Mutating a nanobody against a cyanobacterial DUF6876 domain-containing protein

Target sequence: MELTQVDIDQCTRTQKTYVHRLGIAETYAHRVGITEIHYTEGVHLVATKGKAFWLLAAILSYQNSPVIKQTELKDFQLWELNVSENKTAVLTCRIDDDLPPLISQKIAITDFPLPYLRLIYFSDVLRLFSECK

Starting nanobody, numbered sequentially along the chain: EVQLVESGGGLVQPGGSLRLSCAASDYSSSIILMGWYRQAPGKGREFVAAILISGTTYYADSVKGRFTISRDNSKNTVYLQMNSLRAEDTAVYYCAAKDRSRPGAAYWGQGTQVTVSS

This is the structural model for those sequences.
Amino acid sequence: MELTQVDIDQCTRTQKTYVHRLGIAETYAHRVGITEIHYTEGVHLVATKGKAFWLLAAILSYQNSPVIKQTELKDFQLWELNVSENKTAVLTCRIDDDLPPLISQKIAITDFPLPYLRLIYFSDVLRLFSECK
Amino acid sequence: EVQLVESGGGLVQPGGSLRLSCAASDYSSSIILMGWYRQAPGKGREFVAAILISGTTYYADSVKGRFTISRDNSKNTVYLQMNSLRAEDTAVYYCAAKDRSRPGAAYWGQGTQVTVSS
């Protein structure tokens, strides 16, 4: 079954977290620093039904970068995926809704089934916005 | 819980200056920014300026070069120096604090009126 916005909106709390890790080659390249990202059951739903483990990998790939480590992003990250009708997308990360993004990555093509996804990373767990009240 | 109290609003002529203050009580280490927003009658609340824990500042394009946000950490107070005021700056100005434990939400002060009229 394909991921829907109703599926996301019903994710309000989770007791269980999951982990996504770098592969062996990637782990060797990142011997120091962050090699895994923990995430909620709601994010797991998005990754599985939305075929979006690539998104988790993309977010993880930034965690050792200077833009995250040397700014307030190290403490709080607002991630947004905006998908256009032509299946291009933009992945952004910012400190706050009212501030410009510090990360903006164009994605040439994705089959992610929704036009918009918002994730929040803080306290070492990636969450859906609906899970943060 | 953070409580914010604004002061310094008033009536001023175009081209004049005002300095707004926002005193914070019960300041928490989880606060990631403090800032100023404003709301003119019949309009939505709009971003004016923010200062991050690092001291980095951001400004709306409409106020760049005229307004300066600053912070005195010894008093948990944020200031907005408003110079070269224009009629379109007339609004209620709100202090805001954003807390990483409450994503998407903000603590708000009560507001202070700024009126620019000739």
């Amino acid at each position: 079954m394909e991921l829907t916005q109703v599926d996301i909106d019903q994710c309000t709390r989770t007791q269980k977290t999951y982990v996504h890790r770098l592969g062996i080659a990637e782990t060797y390249a990142h011997r120091v620093g962050i090699t895994e990202i923990h995430y909620t059951e709601g994010v797991h739903l998005v990754a599985t039904k939305g075929k979006a483990f690539w998104l988790l990998a993309a977010i993880l790939s930034y965690q050792n970068s200077p833009v995250i480590k040397q700014t307030e992003l190290k403490d709080f990250q607002l991630w947004e995926l905006n998908v256009s009708e032509n299946k291009t997308a933009v992945l952004t990360c910012r400190i706050d809704d009212d501030l410009p993004p510090l990360i903006s990555q164009k994605i040439a093509i994705t089959d992610f089934p929704l036009p918009y996804l918002r994730l929040i990373y803080f306290s070492d767990v990636l969450r859906l916005f609906s899970e943060c009240k | 819980e953070v409580q914010l109290v604004e002061s310094g609003g008033g009536l001023v002529q175009p081209g004049g200056s005002l300095r707004l203050s926002c005193a914070a009580s019960d300041y928490s280490s989880s606060i990631i920014l403090m800032g100023w927003y404003r709301q003119a009658p019949g309009k939505g609340r709009e971003f004016v300026a923010a200062i991050l824990i690092s001291g980095t500042t951001y400004y709306a394009d409409s106020v760049k070069g005229r307004f300066t946000i600053s912070r005195d950490n010894s008093k948990n107070t944020v200031y907005l120096q408003m110079n070269s005021l224009r009629a379109e700056d007339t609004a209620v100005y709100y202090c805001a604090a954003k807390d990483r434990s409450r994503p998407g939400a903000a603590y708000w002060g009560q507001g202070t009126q700024v009126t620019v009229s000739s």

All structures and binding effects described here are predicted by computation, and none has been measured in a laboratory.

Problem. How do the nanobody mutations Ile32Leu and Ile53Lys look for predicted binding, compared with the starting design?

Solution. Promising: predicted binding improves. In CDR1, Leu32 rests against target Phe76, as isoleucine did. In CDR2, Lys53 only grazes target Glu72, again like its predecessor. Leucine may fit the ring better, or lysine may suit the acidic neighbor, but the unchanged contacts do not settle it. This mutant becomes the running best.

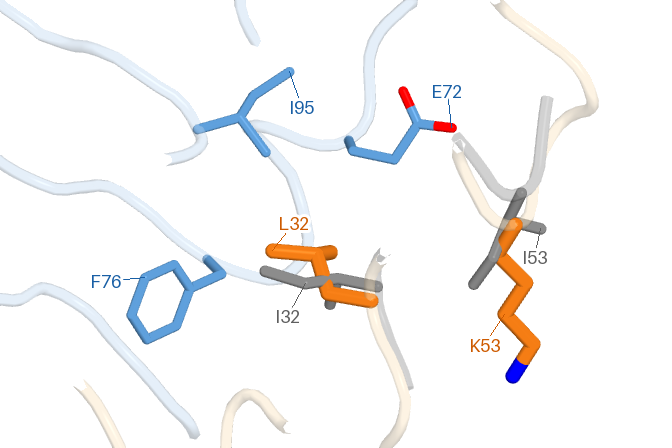
Ile32Leu and Ile53Lys near target Glu72, Phe76 and Ile95, with old side chains gray, new ones orange and target residues blue. These views use one predicted model apiece and draw its polar contacts as dashes; the text follows the consensus of the predictions, so the two can differ.

Problem. What is the expected affinity change for Leu33Phe with Tyr58Phe?

Solution. A large predicted decrease. The nanobody binds in a different pose. CDR1 position 33 leaves target Asp96 for Phe76, while CDR2 position 58 leaves target Leu99 and Pro100 for Phe76, Leu78, Ile120 and Phe129. Without its hydroxyl, the ring at 58 may prefer this greasier patch, though either mutation could cause the move. Neither is kept.

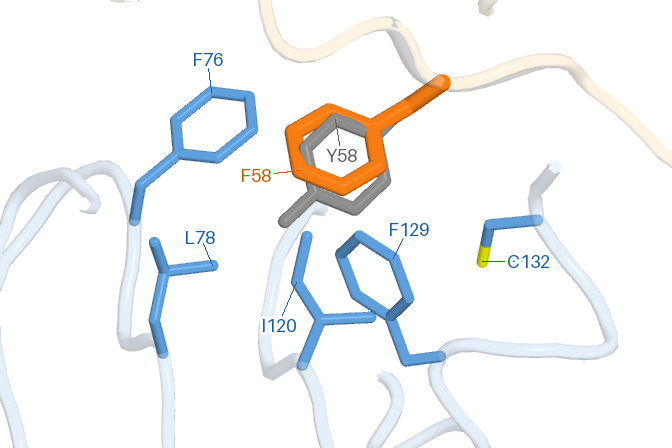
Tyr58Phe near target Phe76, Leu78, Ile120 and Phe129, with the old binder laid onto the new pose.

Problem. Compare Leu33Phe alone with the running best: which is predicted to bind more tightly?

Solution. Neither; they look equivalent. Phe33 keeps leucine's contact with target Asp96 and also reaches Leu99, so there seems to be room for a ring but little reward. This suggests that the previous loss came from Tyr58Phe or from the combination. Leu33 stays.

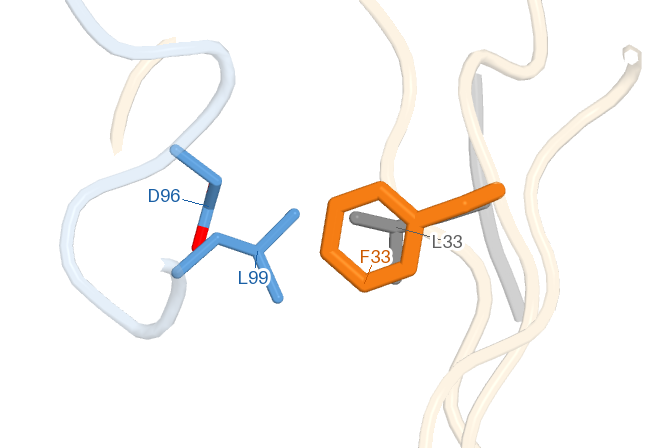
Leu33Phe beside target Asp96 and Leu99.

Problem. Is the mutant carrying Leu52Ile and Tyr58Phe predicted to be the better binder?

Solution. No, it is predicted to be far worse. In the running best, CDR2 residue Leu52 lies against target Glu72, and Tyr58 covers Leu99 and Pro100. The mutant has no reliable placement, so its contacts cannot be read. Tyr58Phe now appears in two large losses, which hints that the hydroxyl matters without isolating it. The pair is dropped.

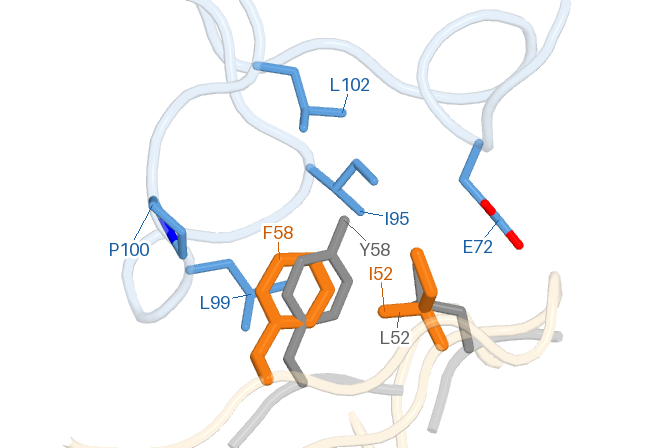
Tyr58Phe and Leu52Ile with target Glu72, Ile95, Leu99 and Pro100.

Problem. Choose one label for the predicted effect of Leu32Pro: beneficial, detrimental, or neutral.

Solution. Detrimental. Leu32 leans on target Phe76, whereas Pro32 makes no consistent contact with the target. Proline is short and constrains the backbone, so it probably cannot present a hydrophobic surface to that ring. Leu32 stays.

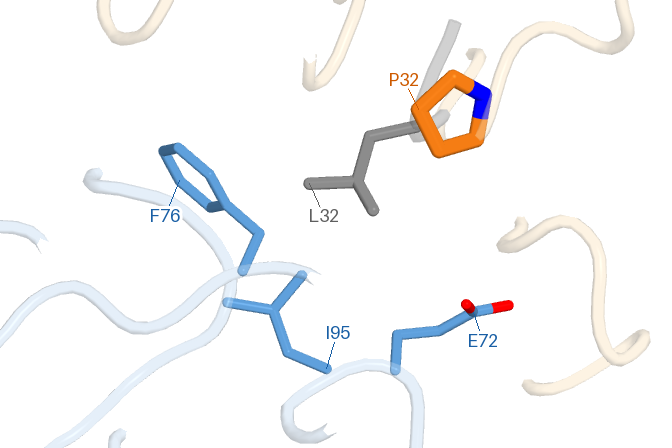
Leu32Pro near target Glu72, Phe76 and Ile95.

Problem. How does Leu52Trp with Tyr58Lys look for modelled binding?

Solution. Very poor; modelled binding deteriorates sharply. No dependable pose emerges to compare with the old contacts, Leu52 on target Glu72 and Tyr58 on Leu99 and Pro100. Tryptophan may crowd its site, and lysine offers a charged chain where a flat ring covered nonpolar residues. Their shares cannot be separated, and both are discarded.

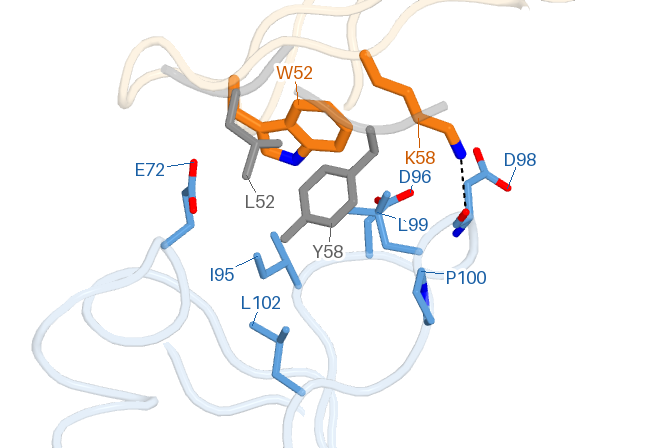
Leu52Trp and Tyr58Lys with target Glu72, Ile95, Leu99 and Pro100.

Problem. What is the expected affinity change for Leu33Ile with Leu52Ile?

Solution. A predicted decrease. Ile33 still meets target Asp96 and adds Ile95, while Ile52 still meets Glu72. Isoleucine branches closer to the backbone than leucine and may sit awkwardly at either site, but the contacts do not explain the loss. Both leucines remain.

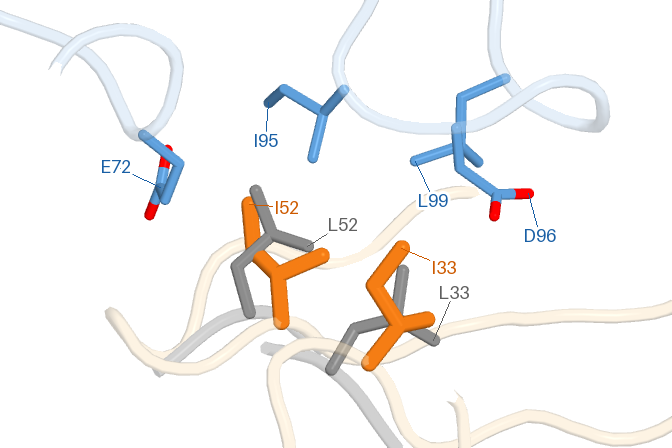
Leu52Ile and Leu33Ile near target Glu72, Ile95, Asp96 and Leu99.

Problem. Compare the Leu32Gln, Leu33Phe mutant with the running best: which should bind more tightly?

Solution. The running best does, by prediction. Gln32 gives up target Phe76 and merely brushes Asp75, while Phe33 again touches Asp96 and Leu99. Since Leu33Phe alone is neutral, glutamine is the likely cause. As with proline, losing the nonpolar contact with Phe76 appears costly. The pair is set aside.

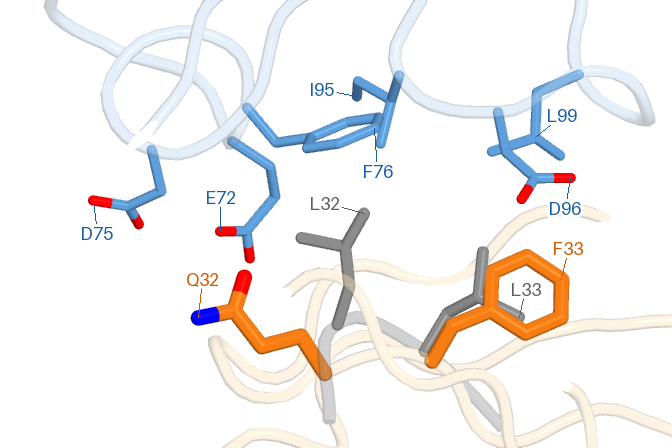
Leu33Phe and Leu32Gln near target Asp75, Phe76, Asp96 and Leu99.

Problem. Is Leu52Met with Ser54Gly predicted to give the better binder?

Solution. No, a worse one is predicted. Met52 extends beyond target Glu72 to Ile95 and Leu99. In CDR2, Gly54 keeps the backbone hydrogen bond to Glu72 but loses the one made by the serine side chain. Either that loss or the longer residue at 52 could be responsible. Neither mutation is kept.

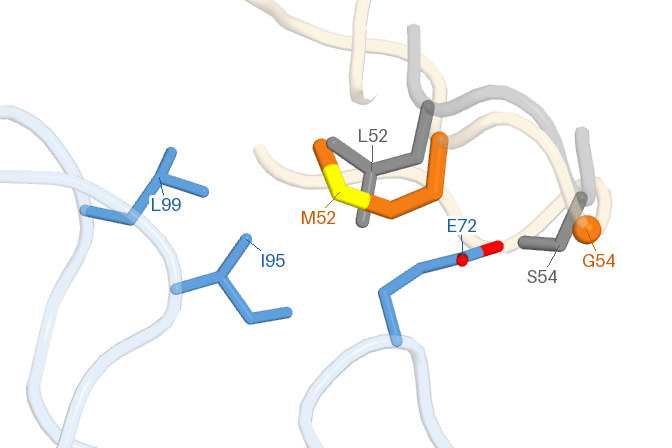
Leu52Met and Ser54Gly beside target Glu72, Ile95 and Leu99.

Problem. Label the predicted effect of Leu52Met alone: beneficial, detrimental, or neutral.

Solution. Detrimental. Methionine again adds target Ile95 and Leu99 to leucine's contact with Glu72, and it lowers predicted binding even with Ser54 in place. Touching more residues need not mean fitting better; ordering a long, flexible chain may cost more than it returns. Leu52 stays.

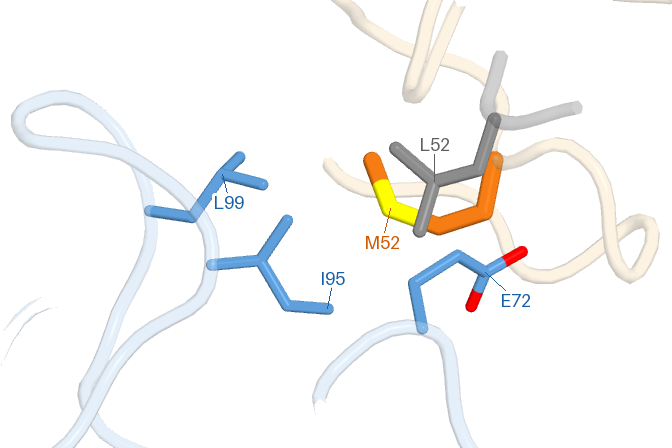
Leu52Met beside target Glu72, Ile95 and Leu99.

Problem. How do Leu52Val and Ser54Arg together look for predicted binding?

Solution. Promising: predicted binding improves. The smaller Val52 retains the contact with target Glu72. Arg54 loses serine's side-chain hydrogen bond but keeps the backbone one, and lies along target Gln70, Thr71 and Glu72. The nanobody's Lys53 now settles against Glu72 too. A compact residue at 52 may let the loop close in while arginine adds surface, though neither is tested alone. Both join the running best.

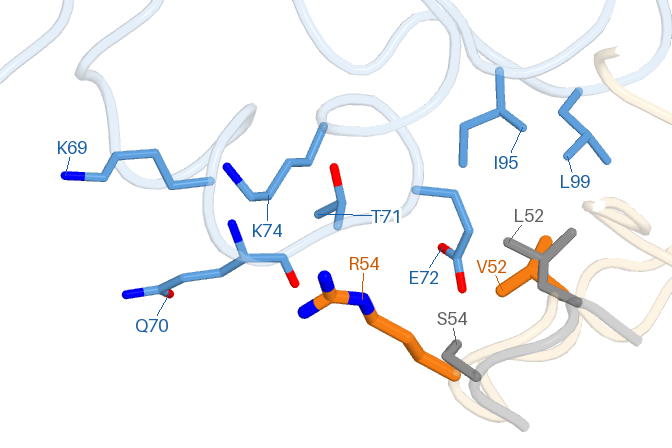
Ser54Arg and Leu52Val near target Gln70, Thr71 and Glu72.

Problem. What is the expected affinity change for Pro103Phe?

Solution. A predicted increase. In CDR3, Pro103 touches target Phe76, Ile120, Phe122 and Cys132. Phe103 keeps the last three and trades Phe76 for Arg127, and the nanobody's Arg100 gains a contact with Phe122. A broad aromatic ring plausibly covers this largely hydrophobic patch better than proline does. The mutation is carried forward.

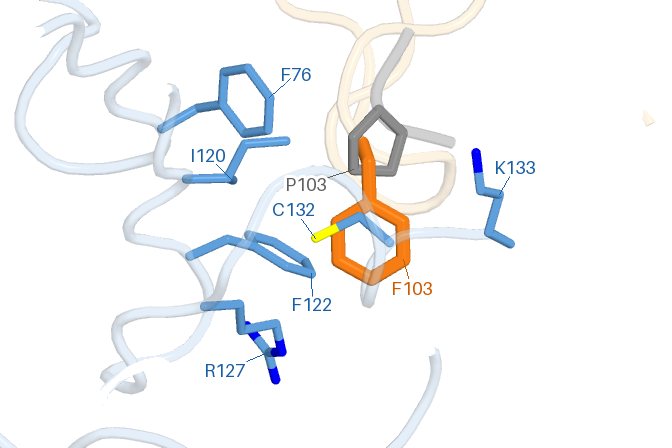
Pro103Phe among target Phe76, Ile120, Phe122, Arg127 and Cys132.

Problem. Compare Lys98Val with the running best: which is modelled to bind more tightly?

Solution. The running best, by a wide predicted margin. Its CDR3 residue Lys98 lies against target Asp96 and forms salt bridges with both Asp96 and Asp98. With valine, no credible pose is found. A short, uncharged side chain cannot pair with those carboxylates, so the lysine probably anchors the interface. It stays.

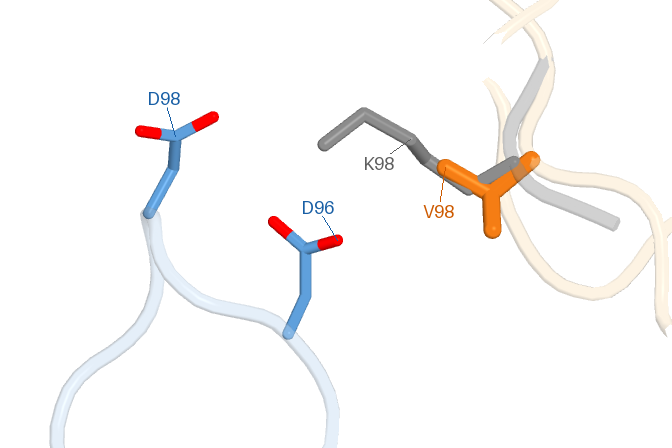
Lys98Val near target Asp96 and Asp98, with the mutant laid onto the earlier design's pose.

Problem. Is the Val52Ile, Arg100Trp mutant predicted to be the better binder?

Solution. No, it is predicted to be much worse. Trp100 in CDR3 touches target Asp75, Phe76 and Phe122 as arginine did, but cannot form the salt bridge to Asp75. Ile52 stays on Glu72, while the nanobody's Arg54 slips off target Gln70. Lost charge or extra bulk at either site could contribute, and both mutations are dropped.

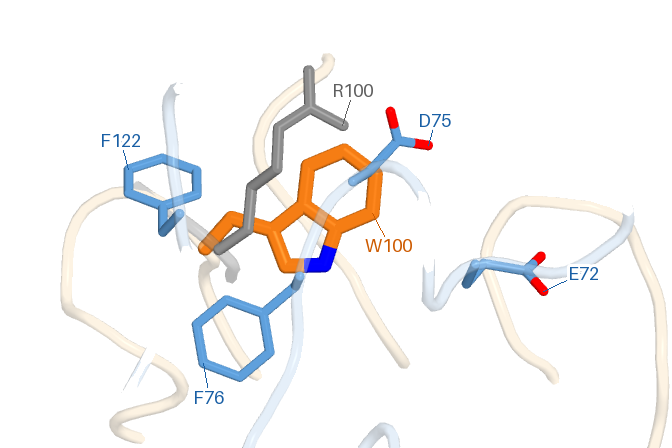
Arg100Trp near target Glu72, Asp75, Phe76 and Phe122.

Problem. Choose a label for the predicted effect of Arg54Ile with Phe103Gly: beneficial, detrimental, or neutral.

Solution. Strongly detrimental. Ile54 keeps its contact and backbone hydrogen bond with target Glu72 but no longer reaches Gln70 or Thr71. Gly103 abandons Ile120, Phe122, Arg127 and Cys132 and only skims Phe76, and the nanobody's Arg100 loses Phe122. Shrinking two contact areas at once probably explains the size of the loss. The running best stands.

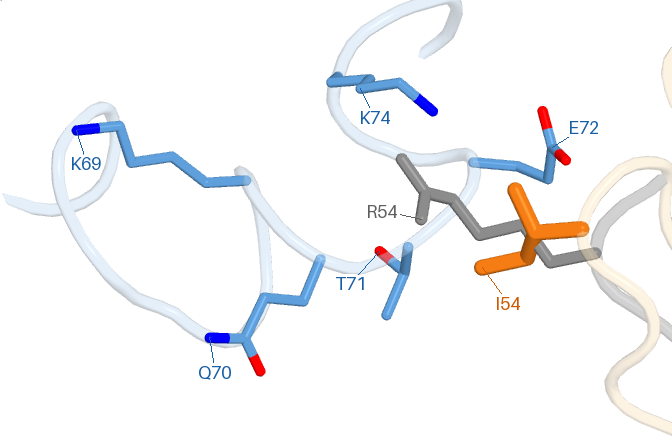
Arg54Ile beside target Gln70, Thr71 and Glu72.

Problem. How does Arg100Ser with Phe103His look for computed binding?

Solution. Unremarkable, with computed binding about unchanged. Ser100 still touches target Phe76 and Phe122 but loses Asp75 and its salt bridge. His103 keeps only Cys132 of phenylalanine's partners. The nanobody's Lys53, however, now forms a salt bridge with Asp75, which may compensate in part. Arginine at 100 therefore seems replaceable, although the contacts do not fully explain the tolerance. The running best is retained.

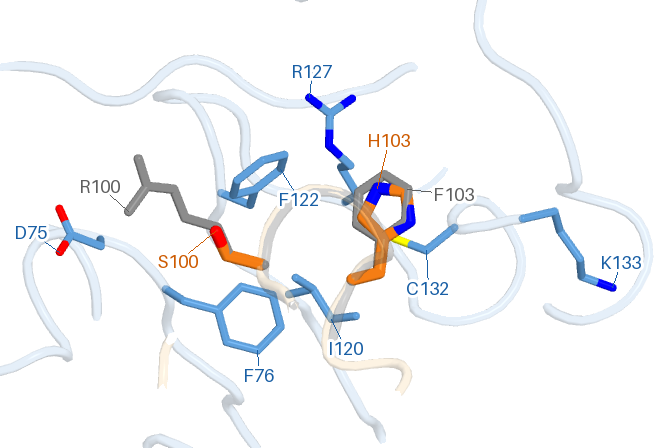
Phe103His and Arg100Ser near target Asp75, Phe76, Phe122 and Cys132.

Problem. What is the expected affinity change for Val52Trp with Ser101Tyr?

Solution. A large predicted decrease. The pose shifts, with Trp52 reaching past target Glu72 to Phe76 and Ile95 and hydrogen bonding to Asp75. In CDR3, Tyr101 rests on target Phe122, which serine only grazed. The nanobody's Arg54 gains a salt bridge to Asp75, and its Thr56 touches and hydrogen bonds to Glu72. Against that, its Lys53 loses both packing and a backbone hydrogen bond with Glu72, and its Leu33 loses target Leu99. The added bulk may pry the loops from their seats, though neither mutation is isolated. Both are discarded.

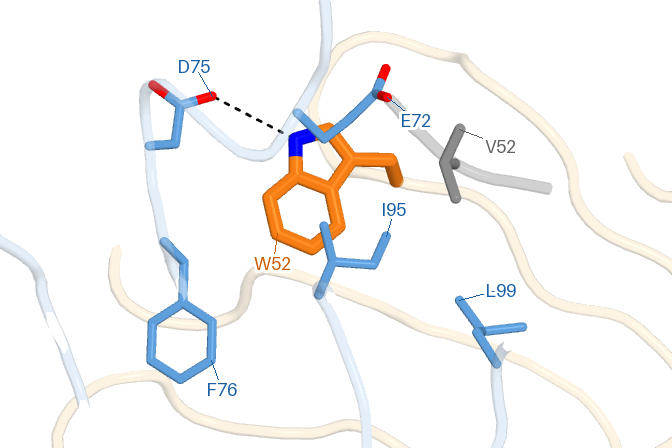
Val52Trp among target Glu72, Asp75, Phe76 and Ile95.

Problem. Compare Phe103Asp with the running best: which is predicted to bind more tightly?

Solution. The running best is. Asp103 keeps target Phe122 and Cys132 and hydrogen bonds to the backbone of Lys133, but loses Ile120 and Arg127. The nanobody's Arg100 also loses Phe122. One hydrogen bond seems too little to repay placing a small, charged group on a mostly nonpolar patch. Phe103 stays.

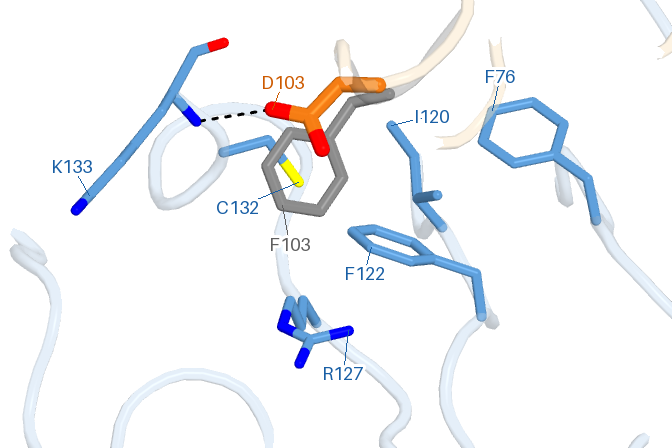
Phe103Asp near target Ile120, Phe122, Arg127, Cys132 and Lys133.

The best design overall carries Ile32Leu, Leu52Val, Ile53Lys, Ser54Arg and Pro103Phe. It is predicted to bind far better than the starting nanobody, with a confidently modelled interface.

Final sequence: EVQLVESGGGLVQPGGSLRLSCAASDYSSSILLMGWYRQAPGKGREFVAAIVKRGTTYYADSVKGRFTISRDNSKNTVYLQMNSLRAEDTAVYYCAAKDRSRFGAAYWGQGTQVTVSS

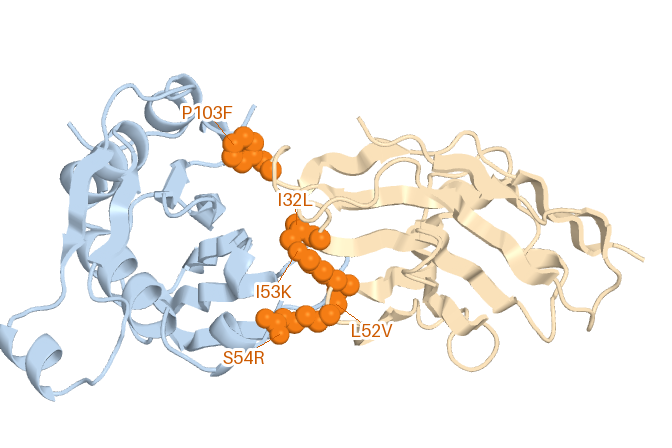
The whole final complex, with the target pale blue, the binder pale orange and the side chains that differ from the start as orange spheres.

The predictions favor a binder that meets this target's acidic residues with positive charge and its nonpolar patches with well-fitted hydrophobic groups. Nanobody Lys98 pairs with target Asp96 and Asp98, supported by the unmutated framework residues Tyr37, which hydrogen bonds to Asp98, and Phe47, which covers Asp98 and Leu99. Around target Glu72, the favored CDR2 has a small Val52 followed by Lys53 and Arg54, both of which hydrogen bond to it through the backbone. Arg100 pairs with target Asp75, though that role seems able to pass to Lys53.

On the nonpolar side, the predictions favor leucine at nanobody position 32 for target Phe76, leucine or phenylalanine at 33, tyrosine at 58 for target Leu99 and Pro100, and phenylalanine at 103 for target Ile120, Phe122, Arg127 and Cys132. They argue against removing Lys98, or placing proline or glutamine at 32, methionine at 52 or aspartate at 103. Every mutant with isoleucine or tryptophan at 52, a replacement for Tyr58, tryptophan at 100 or glycine at 103 also fares worse, although each of those changes is seen only alongside another.